Changing an antibody Fv against a response regulatory domain

The target is a response regulatory domain-containing protein from Rubrobacteraceae, possibly one domain of it: MERMEADSKPRVLLANEPRSYRQAIASVLRSLRPELEVKEMEPGALDRELRRSVPQLVICSRATPAVRGTAPAWVELYTDHGPLSSVAIGKETSTVSEIDLADILLIVDRAMAR

The starting Fv: VH: QVQLQQSGPELVRPGASVKMSCKASGYTITSFRMHWVKQRPGQALEWIGMIRTASGSTTLNQKFRGKATLNVDKSSNTAYMQLSSLTSEDSAVYYCARHPLFPDYWGQGTTLTVSS VL: DIQMTQSPASLSASVGETVTITCRASENIYKLLTWYQQKQGKSPQLLVYNADLLAEGVPSRFSGSGSGTQFSLKINSLQPEDFGGYFCQHIYSYPWTFGGGTKLEVK

Predicted starting complex, target first:
Amino acid sequence: MERMEADSKPRVLLANEPRSYRQAIASVLRSLRPELEVKEMEPGALDRELRRSVPQLVICSRATPAVRGTAPAWVELYTDHGPLSSVAIGKETSTVSEIDLADILLIVDRAMAR
Amino acid sequence: QVQLQQSGPELVRPGASVKMSCKASGYTITSFRMHWVKQRPGQALEWIGMIRTASGSTTLNQKFRGKATLNVDKSSNTAYMQLSSLTSEDSAVYYCARHPLFPDYWGQGTTLTVSS
Amino acid sequence: DIQMTQSPASLSASVGETVTITCRASENIYKLLTWYQQKQGKSPQLLVYNADLLAEGVPSRFSGSGSGTQFSLKINSLQPEDFGGYFCQHIYSYPWTFGGGTKLEVK
């Protein structure tokens, strides 16, 4: 029971650390995928934002229970400060080693196709 | 404080091989890709290649295939590059650079001089 | 391979002036361009990433702009420490390629 308004943009929330990585991801997405609404925020604001509005994708450093239970897709960058990032799209989960901006673009495209 | 400390200058004869190092501090080397770059005076910088530091897999510029070999020693938190069959064209400053989402920290460079 | 064409190769300016350095990519690299400062005998220092984002600690007198194939680095109100080398690099695809560099000299 998902409703999408004809003139609304799909939303991506960026709450990962550090801020420079957040800004890098936002810059690339806004330039290459102008059809997306990209919202940057501090990690501490993420769960509150999810209660107000559910995005199509969350990119974060720690996927909280709220993220895992609410967002249809999410990325946890550099899980436990290691080389692997966790990706969940729908019920499918995977990992990406040493993730870069090109990998993130592919993940965003996959998440938006659902 | 992220830092990449490269090994000291090398003076070698043509035909020899050299192995230079890039020691990471302030983070675990296997977290991010590592790149190597060559700089000769009066020329643009040249990308040598990249190593995925967790798996050891590499992507090399075609120009450096057979010339450069990239490795990582996880226990010493150090990346290595070996150059073989050295000629005077290999005389340059060589840099390592780490690459999380974008290249952010560079080593200080290793000067290689190949002389007969 | 994507070629990066940087101009000018050299530039003379006085403290307090504003200068602009340009890079052109042979193909669309979107905003995946970095700018570096390199002083004589030193390693490259990141100034700008993603075409227009300042690296941490870089003075606000530096700014980057552009997308697609045309990019600029602007330095407002030059300071004595700004003289030296500058070059661009794309990170869109492998191999990475670099602009030929600009030598910024005191007039």

The site combines a helical face, including target Tyr21, Ala24, Ile25, Leu101 and Ile104, with loops bearing Tyr78, His81, Gly82, Glu98 and Asp100. Initially, CDR-H3 and VL cover the helices, while CDR-H1 and CDR-H2 meet the loops. Binder residues are marked VH or VL and numbered sequentially along each chain.

All structures and effects on binding are computed from predicted interfaces, not measured. Each step starts from the current lead, the best design so far.

What does VH P100R, in CDR-H3, do to the starting design?

Result: The calculation strongly favors it, and it becomes the current lead. The proline packed only on target Tyr21. Arginine keeps that contact, reaches target Tyr78 and hydrogen bonds to the target's Gly82 backbone, while VH Phe32 lets go of Tyr78. Its long, flexible chain and polar tip probably suit the span between helix and loop.

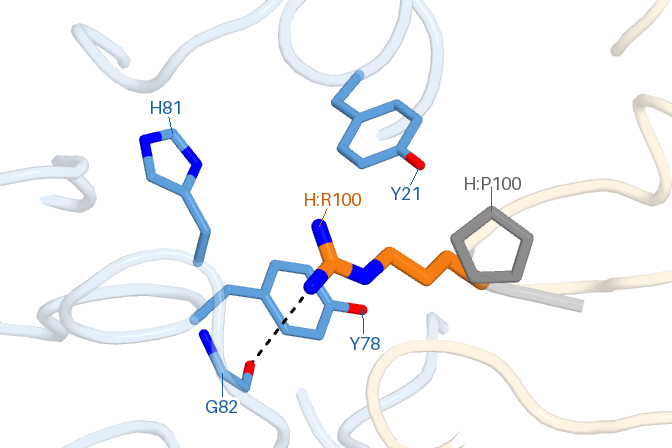
VH P100R beside target Tyr21, Tyr78, His81 and Gly82, with the old side chain gray, the new one orange and target residues blue. Only one of the repeated predictions is pictured each time, with dashes for its possible hydrogen bonds; a bond that most other predictions lack is treated as absent in the text.

How does leucine fare at the same position, in VH R100L?

Result: It is strongly disfavored by the calculation. Arginine's contacts with target Tyr21, Tyr78 and Gly82 give way to a complex that cannot be placed reliably. Leucine is shorter, branched and nonpolar, so it may fit this gap poorly.

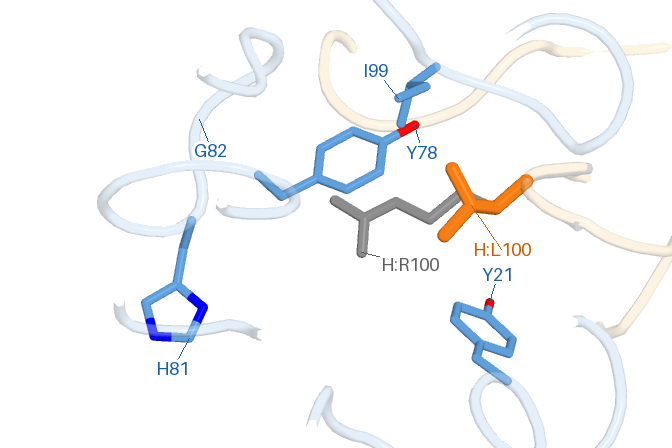
VH R100L with target Tyr21, Tyr78, His81 and Gly82.

And an aromatic ring there, in VH R100Y?

Result: The calculation strongly disfavors this too, again without a dependable pose. The position seems to tolerate compact proline and prefer flexible arginine, with little room for branched or aromatic bulk. VH Arg100 stays.

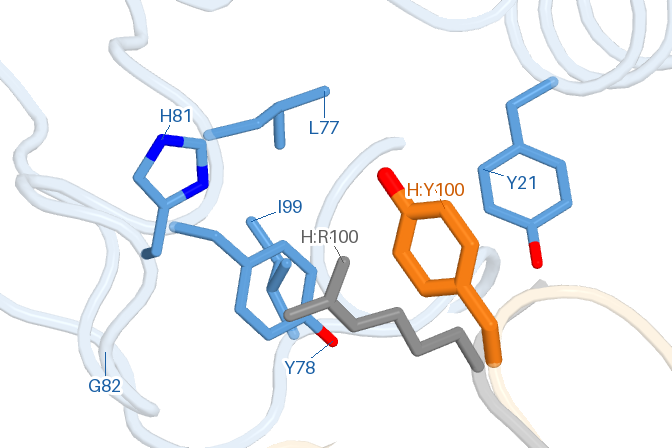
VH R100Y with target Tyr21, Leu77, Tyr78 and Gly82.

What follows from VL N50F, in CDR-L2?

Result: It is heavily disfavored, and the Fv finds no convincing placement. The asparagine packs on target Ala24 and Ser27 and hydrogen bonds to the Ala24 backbone. Phenylalanine cannot make that bond and is probably too large so close to the helix.

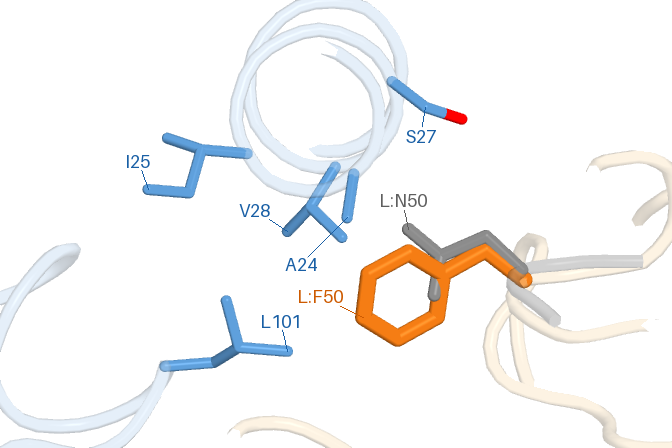
VL N50F near target Ala24, Ser27 and Val28.

What happens with VH L101Y, in CDR-H3?

Result: The calculation favors it, and it is carried forward. Like the leucine, tyrosine packs on target Tyr21, Ile25 and Leu101, but it trades target Asp100 for Ala24 and Ile104. The broader ring probably covers this hydrophobic patch better.

Elsewhere, VH Ser31 gains contact with target Gly82, VH Phe32 with target Tyr21, and the VH Ser55 backbone hydrogen bonds to target Glu98. VH Arg100 loses its bond to Gly82, so that bond appears dispensable.

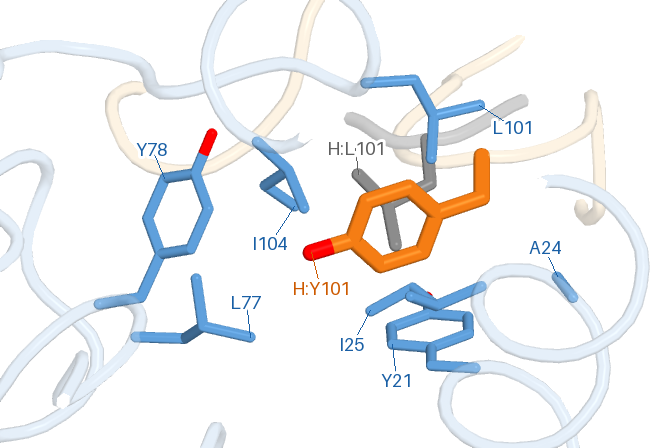
VH L101Y among target Tyr21, Ala24, Ile25, Leu101 and Ile104.

How is VL A55L, in CDR-L2, judged?

Result: The calculation is essentially indifferent, and the current lead stands. Neither side chain touches the target consistently, so the added bulk probably has nothing there to pack against.

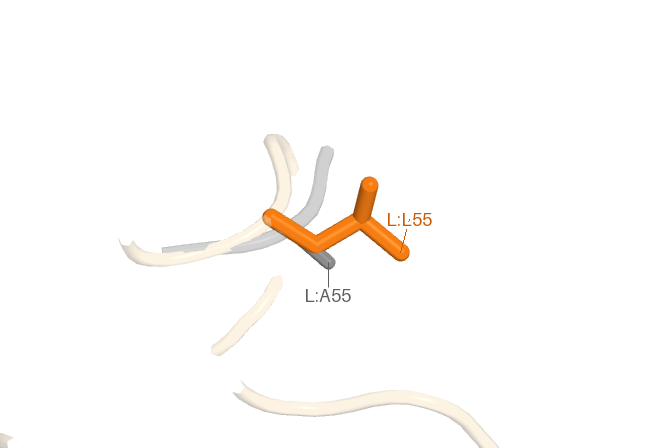
VL A55L, with no target residue close enough to be drawn.

What about VL L32R, in CDR-L1?

Result: It is strongly disfavored by the calculation. The leucine only grazes target Val28, whereas arginine packs on it, but VH Tyr101 and VL Asn50 both lose their packing on target Ala24. A long, charged side chain beside a nonpolar surface may unsettle its neighbors, costing more than the new contact brings.

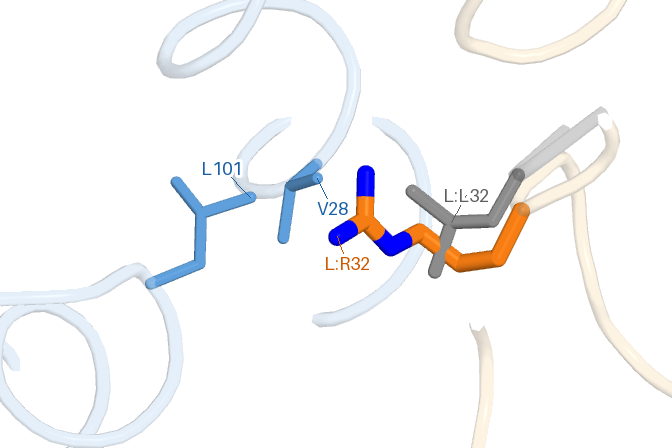
VL L32R beside target Val28 and Leu101.

How do VH S31R, R52Y and Y101W fare together with VL L32V?

Result: The set is strongly disfavored, with no reliable pose. In the current lead, VH Ser31 hydrogen bonds to the target's His81 backbone, and VH Arg52 engages target Glu98 and forms a salt bridge with target Asp100. Tyrosine cannot supply that charge, and tryptophan may overfill the hydrophobic patch. The VL change trims a marginal contact with target Val28. No single change can be blamed.

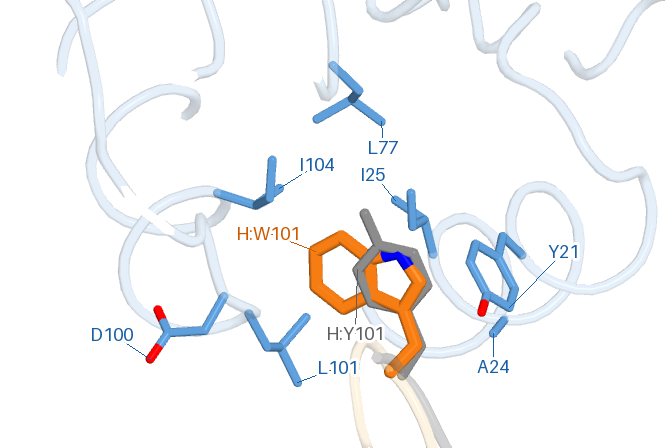
VH Y101W with target Tyr21, Ala24, Ile25, Leu101 and Ile104.

What comes of VH R100P, Y101F and D104V, plus VL K31A?

Result: The calculation strongly disfavors them, leaving the pose uncertain. The changes undo the arginine's reach to target Tyr78, remove the hydroxyl from VH Tyr101 and eliminate VH Asp104's hydrogen bond to target Tyr21. VL Lys31 only brushed target Ser27. Reversing an earlier gain probably contributes, but whether the hydroxyl matters remains unknown.

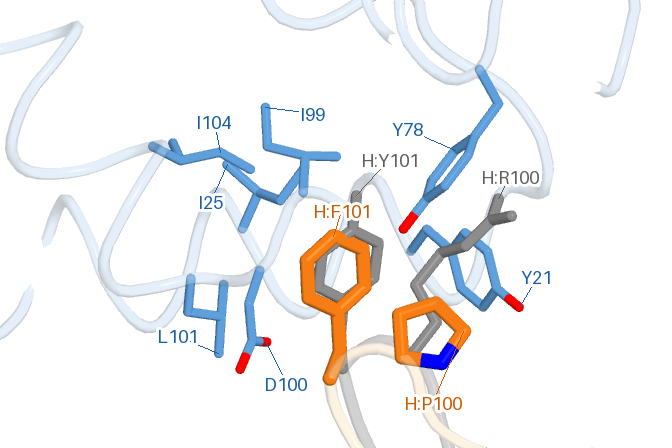
VH Y101F and R100P with target Tyr21, Ile25, Tyr78 and Leu101.

What is the effect of VH F32W and S55Y with VL Y30D and Y49T?

Result: This group is heavily disfavored and yields no trustworthy complex. All four original residues touch the target: VH Phe32 at Tyr21, VH Ser55 at Glu98, VL Tyr30 at Leu32, and the framework residue VL Tyr49 at Ser20, Gln23 and Ala24. Removing two VL rings plausibly strips away packing while the larger VH residues crowd the interface, though these effects cannot be separated.

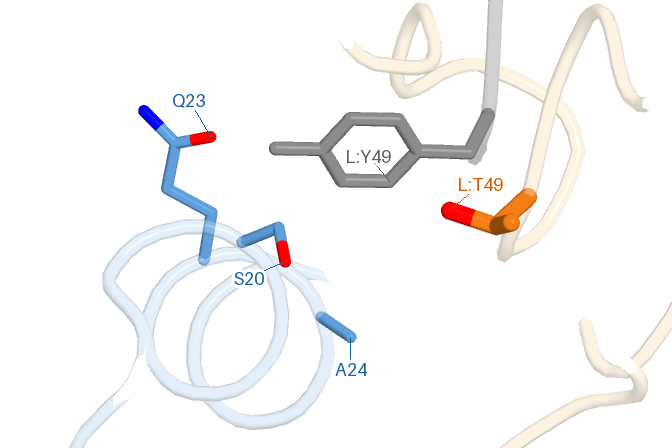
VL Y49T beside target Ser20, Gln23 and Ala24.

How does the calculation treat VH S31N, F32L, T53Y and Y101T?

Result: It strongly disfavors them, and no clear pose emerges. The rings of VH Phe32 and Tyr101, both packed on target Tyr21, are replaced by smaller side chains, which may leave that patch poorly covered. Meanwhile, side chains grow where VH Ser31 meets target His81 and the VH Thr53 backbone bonds to target Glu98. Any of these could contribute.

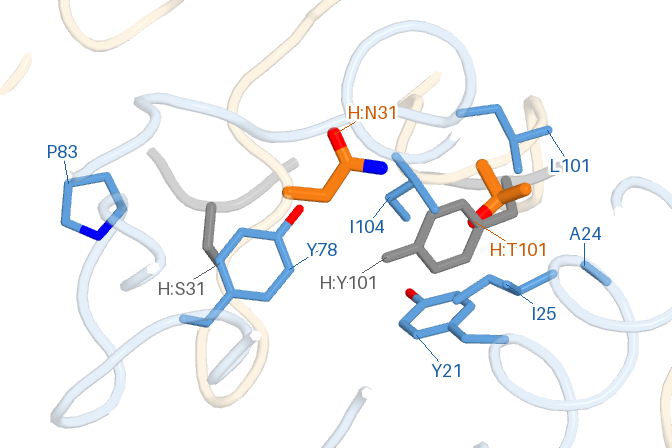
VH Y101T and S31N with target Tyr21, Ile25, Tyr78 and Pro83.

Where does VL Y94T, in CDR-L3, leave the design?

Result: It is neither favored nor disfavored to any real degree, and is not adopted here. Neither residue makes a lasting contact with the target, which probably explains the tolerance.

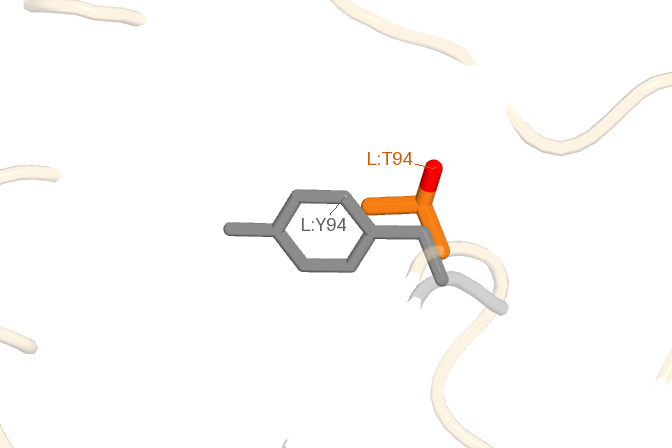
VL Y94T, with no target residue within drawing range.

What do VH S31R, Y101H and F102Y do alongside VL L32E?

Result: They are strongly disfavored by the calculation, which cannot settle on a pose. Three changes add polarity at mostly nonpolar contacts: VH Tyr101 on the hydrophobic patch, VH Phe102 on target Ser20, Tyr21 and Ala24, and VL Leu32 near target Val28. That mismatch is a plausible cause, but so is arginine's bulk beside target His81 and Gly82.

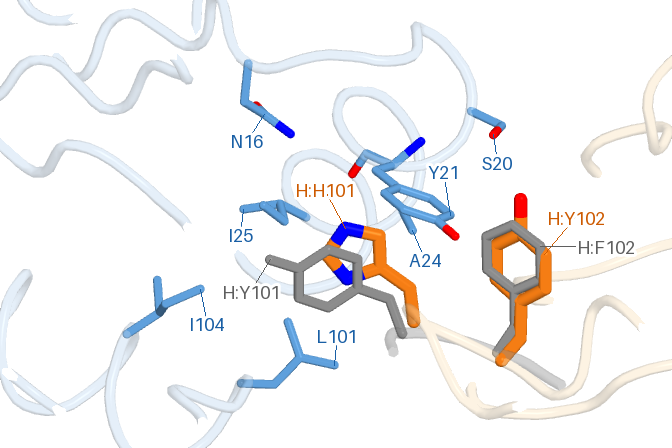
VH Y101H and F102Y, laid onto the earlier design's pose, with target Ser20, Tyr21, Ala24 and Ile25.

What does VH F102I, in CDR-H3, do on its own?

Result: The calculation finds little difference, so phenylalanine stays. Isoleucine keeps target Tyr21 but gives up Ser20 and Ala24. VH Tyr101 also loses target Ala24, while VH Asp104 gains packing on target Tyr21. A nonpolar contact with Tyr21 may be enough here, even without a ring.

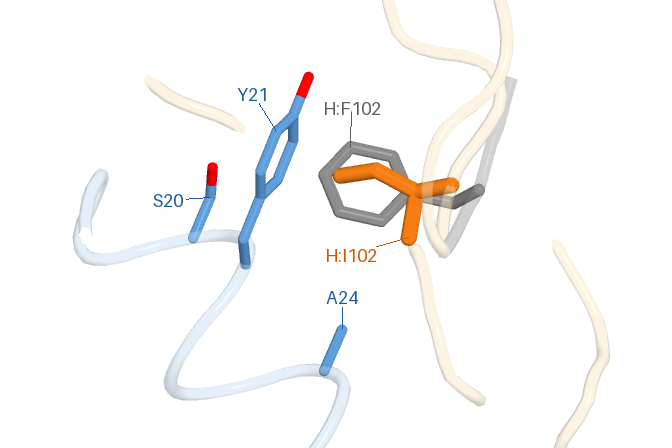
VH F102I beside target Ser20, Tyr21 and Ala24.

How do VH R52K, H99S and P103I fare with VL Y94T?

Result: The combination is favored by the calculation and becomes the current lead. Lysine keeps the arginine's packing on target Glu98 but loses its hydrogen bond to that backbone and its salt bridge with target Asp100. The other three positions make no consistent target contact before or after. VH Arg33 also loses packing on target Asp100, VH Tyr101 loses target Ala24, and VL Tyr49 loses its bond to the target's Ser20 backbone.

These contacts do not explain the gain. The two CDR-H3 changes might help shape the loop, but only VL Y94T has been tried alone, and it was neutral.

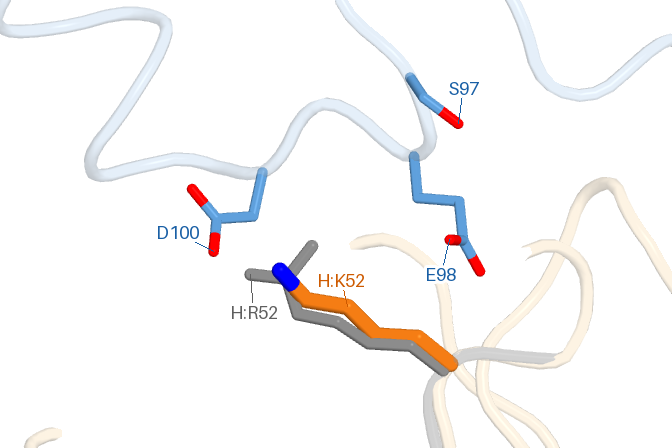
VH R52K near target Ser97, Glu98 and Asp100.

This design is the best overall, with a confidently predicted interface, and the calculation strongly favors it over the start. It carries VH R52K, H99S, P100R, L101Y and P103I, plus VL Y94T: VH: QVQLQQSGPELVRPGASVKMSCKASGYTITSFRMHWVKQRPGQALEWIGMIKTASGSTTLNQKFRGKATLNVDKSSNTAYMQLSSLTSEDSAVYYCARSRYFIDYWGQGTTLTVSS VL: DIQMTQSPASLSASVGETVTITCRASENIYKLLTWYQQKQGKSPQLLVYNADLLAEGVPSRFSGSGSGTQFSLKINSLQPEDFGGYFCQHIYSTPWTFGGGTKLEVK

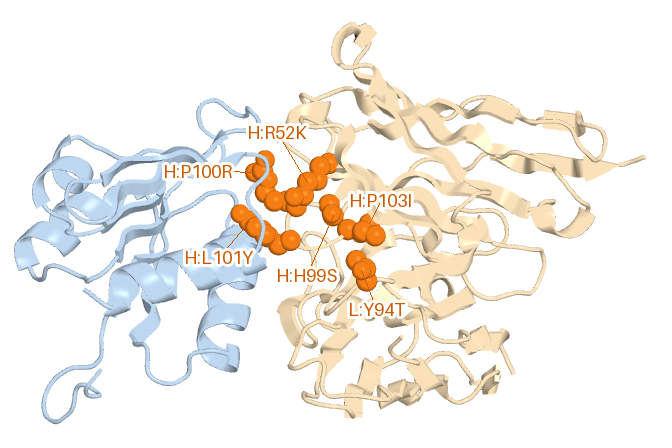
The final complex, with the target pale blue, the binder pale orange and side chains that differ from the start as orange spheres.

What does this target want from a binder? The predictions favor a CDR-H3 gathered around target Tyr21. That means arginine at VH 100, reaching target Tyr78, tyrosine at VH 101, covering target Ile25, Leu101 and Ile104, and a nonpolar residue at VH 102. VH Phe32 and Asp104 also meet Tyr21.

Around this core, the favored design keeps a small, polar VL Asn50 against target Ala24 and Ser27, with VL Tyr49 on the same helix. VH Ser31 bonds to the target's His81 backbone, VH Arg33 pairs with target Asp100, and VH 52 to 55 hold target Glu98, largely through backbone hydrogen bonds. These contacts persist in the models, though most are untested singly.

The predictions argue against leucine or tyrosine at VH 100, phenylalanine at VL 50 and arginine at VL 32. They also discourage replacing several contacting residues at once, which left the pose uncertain every time.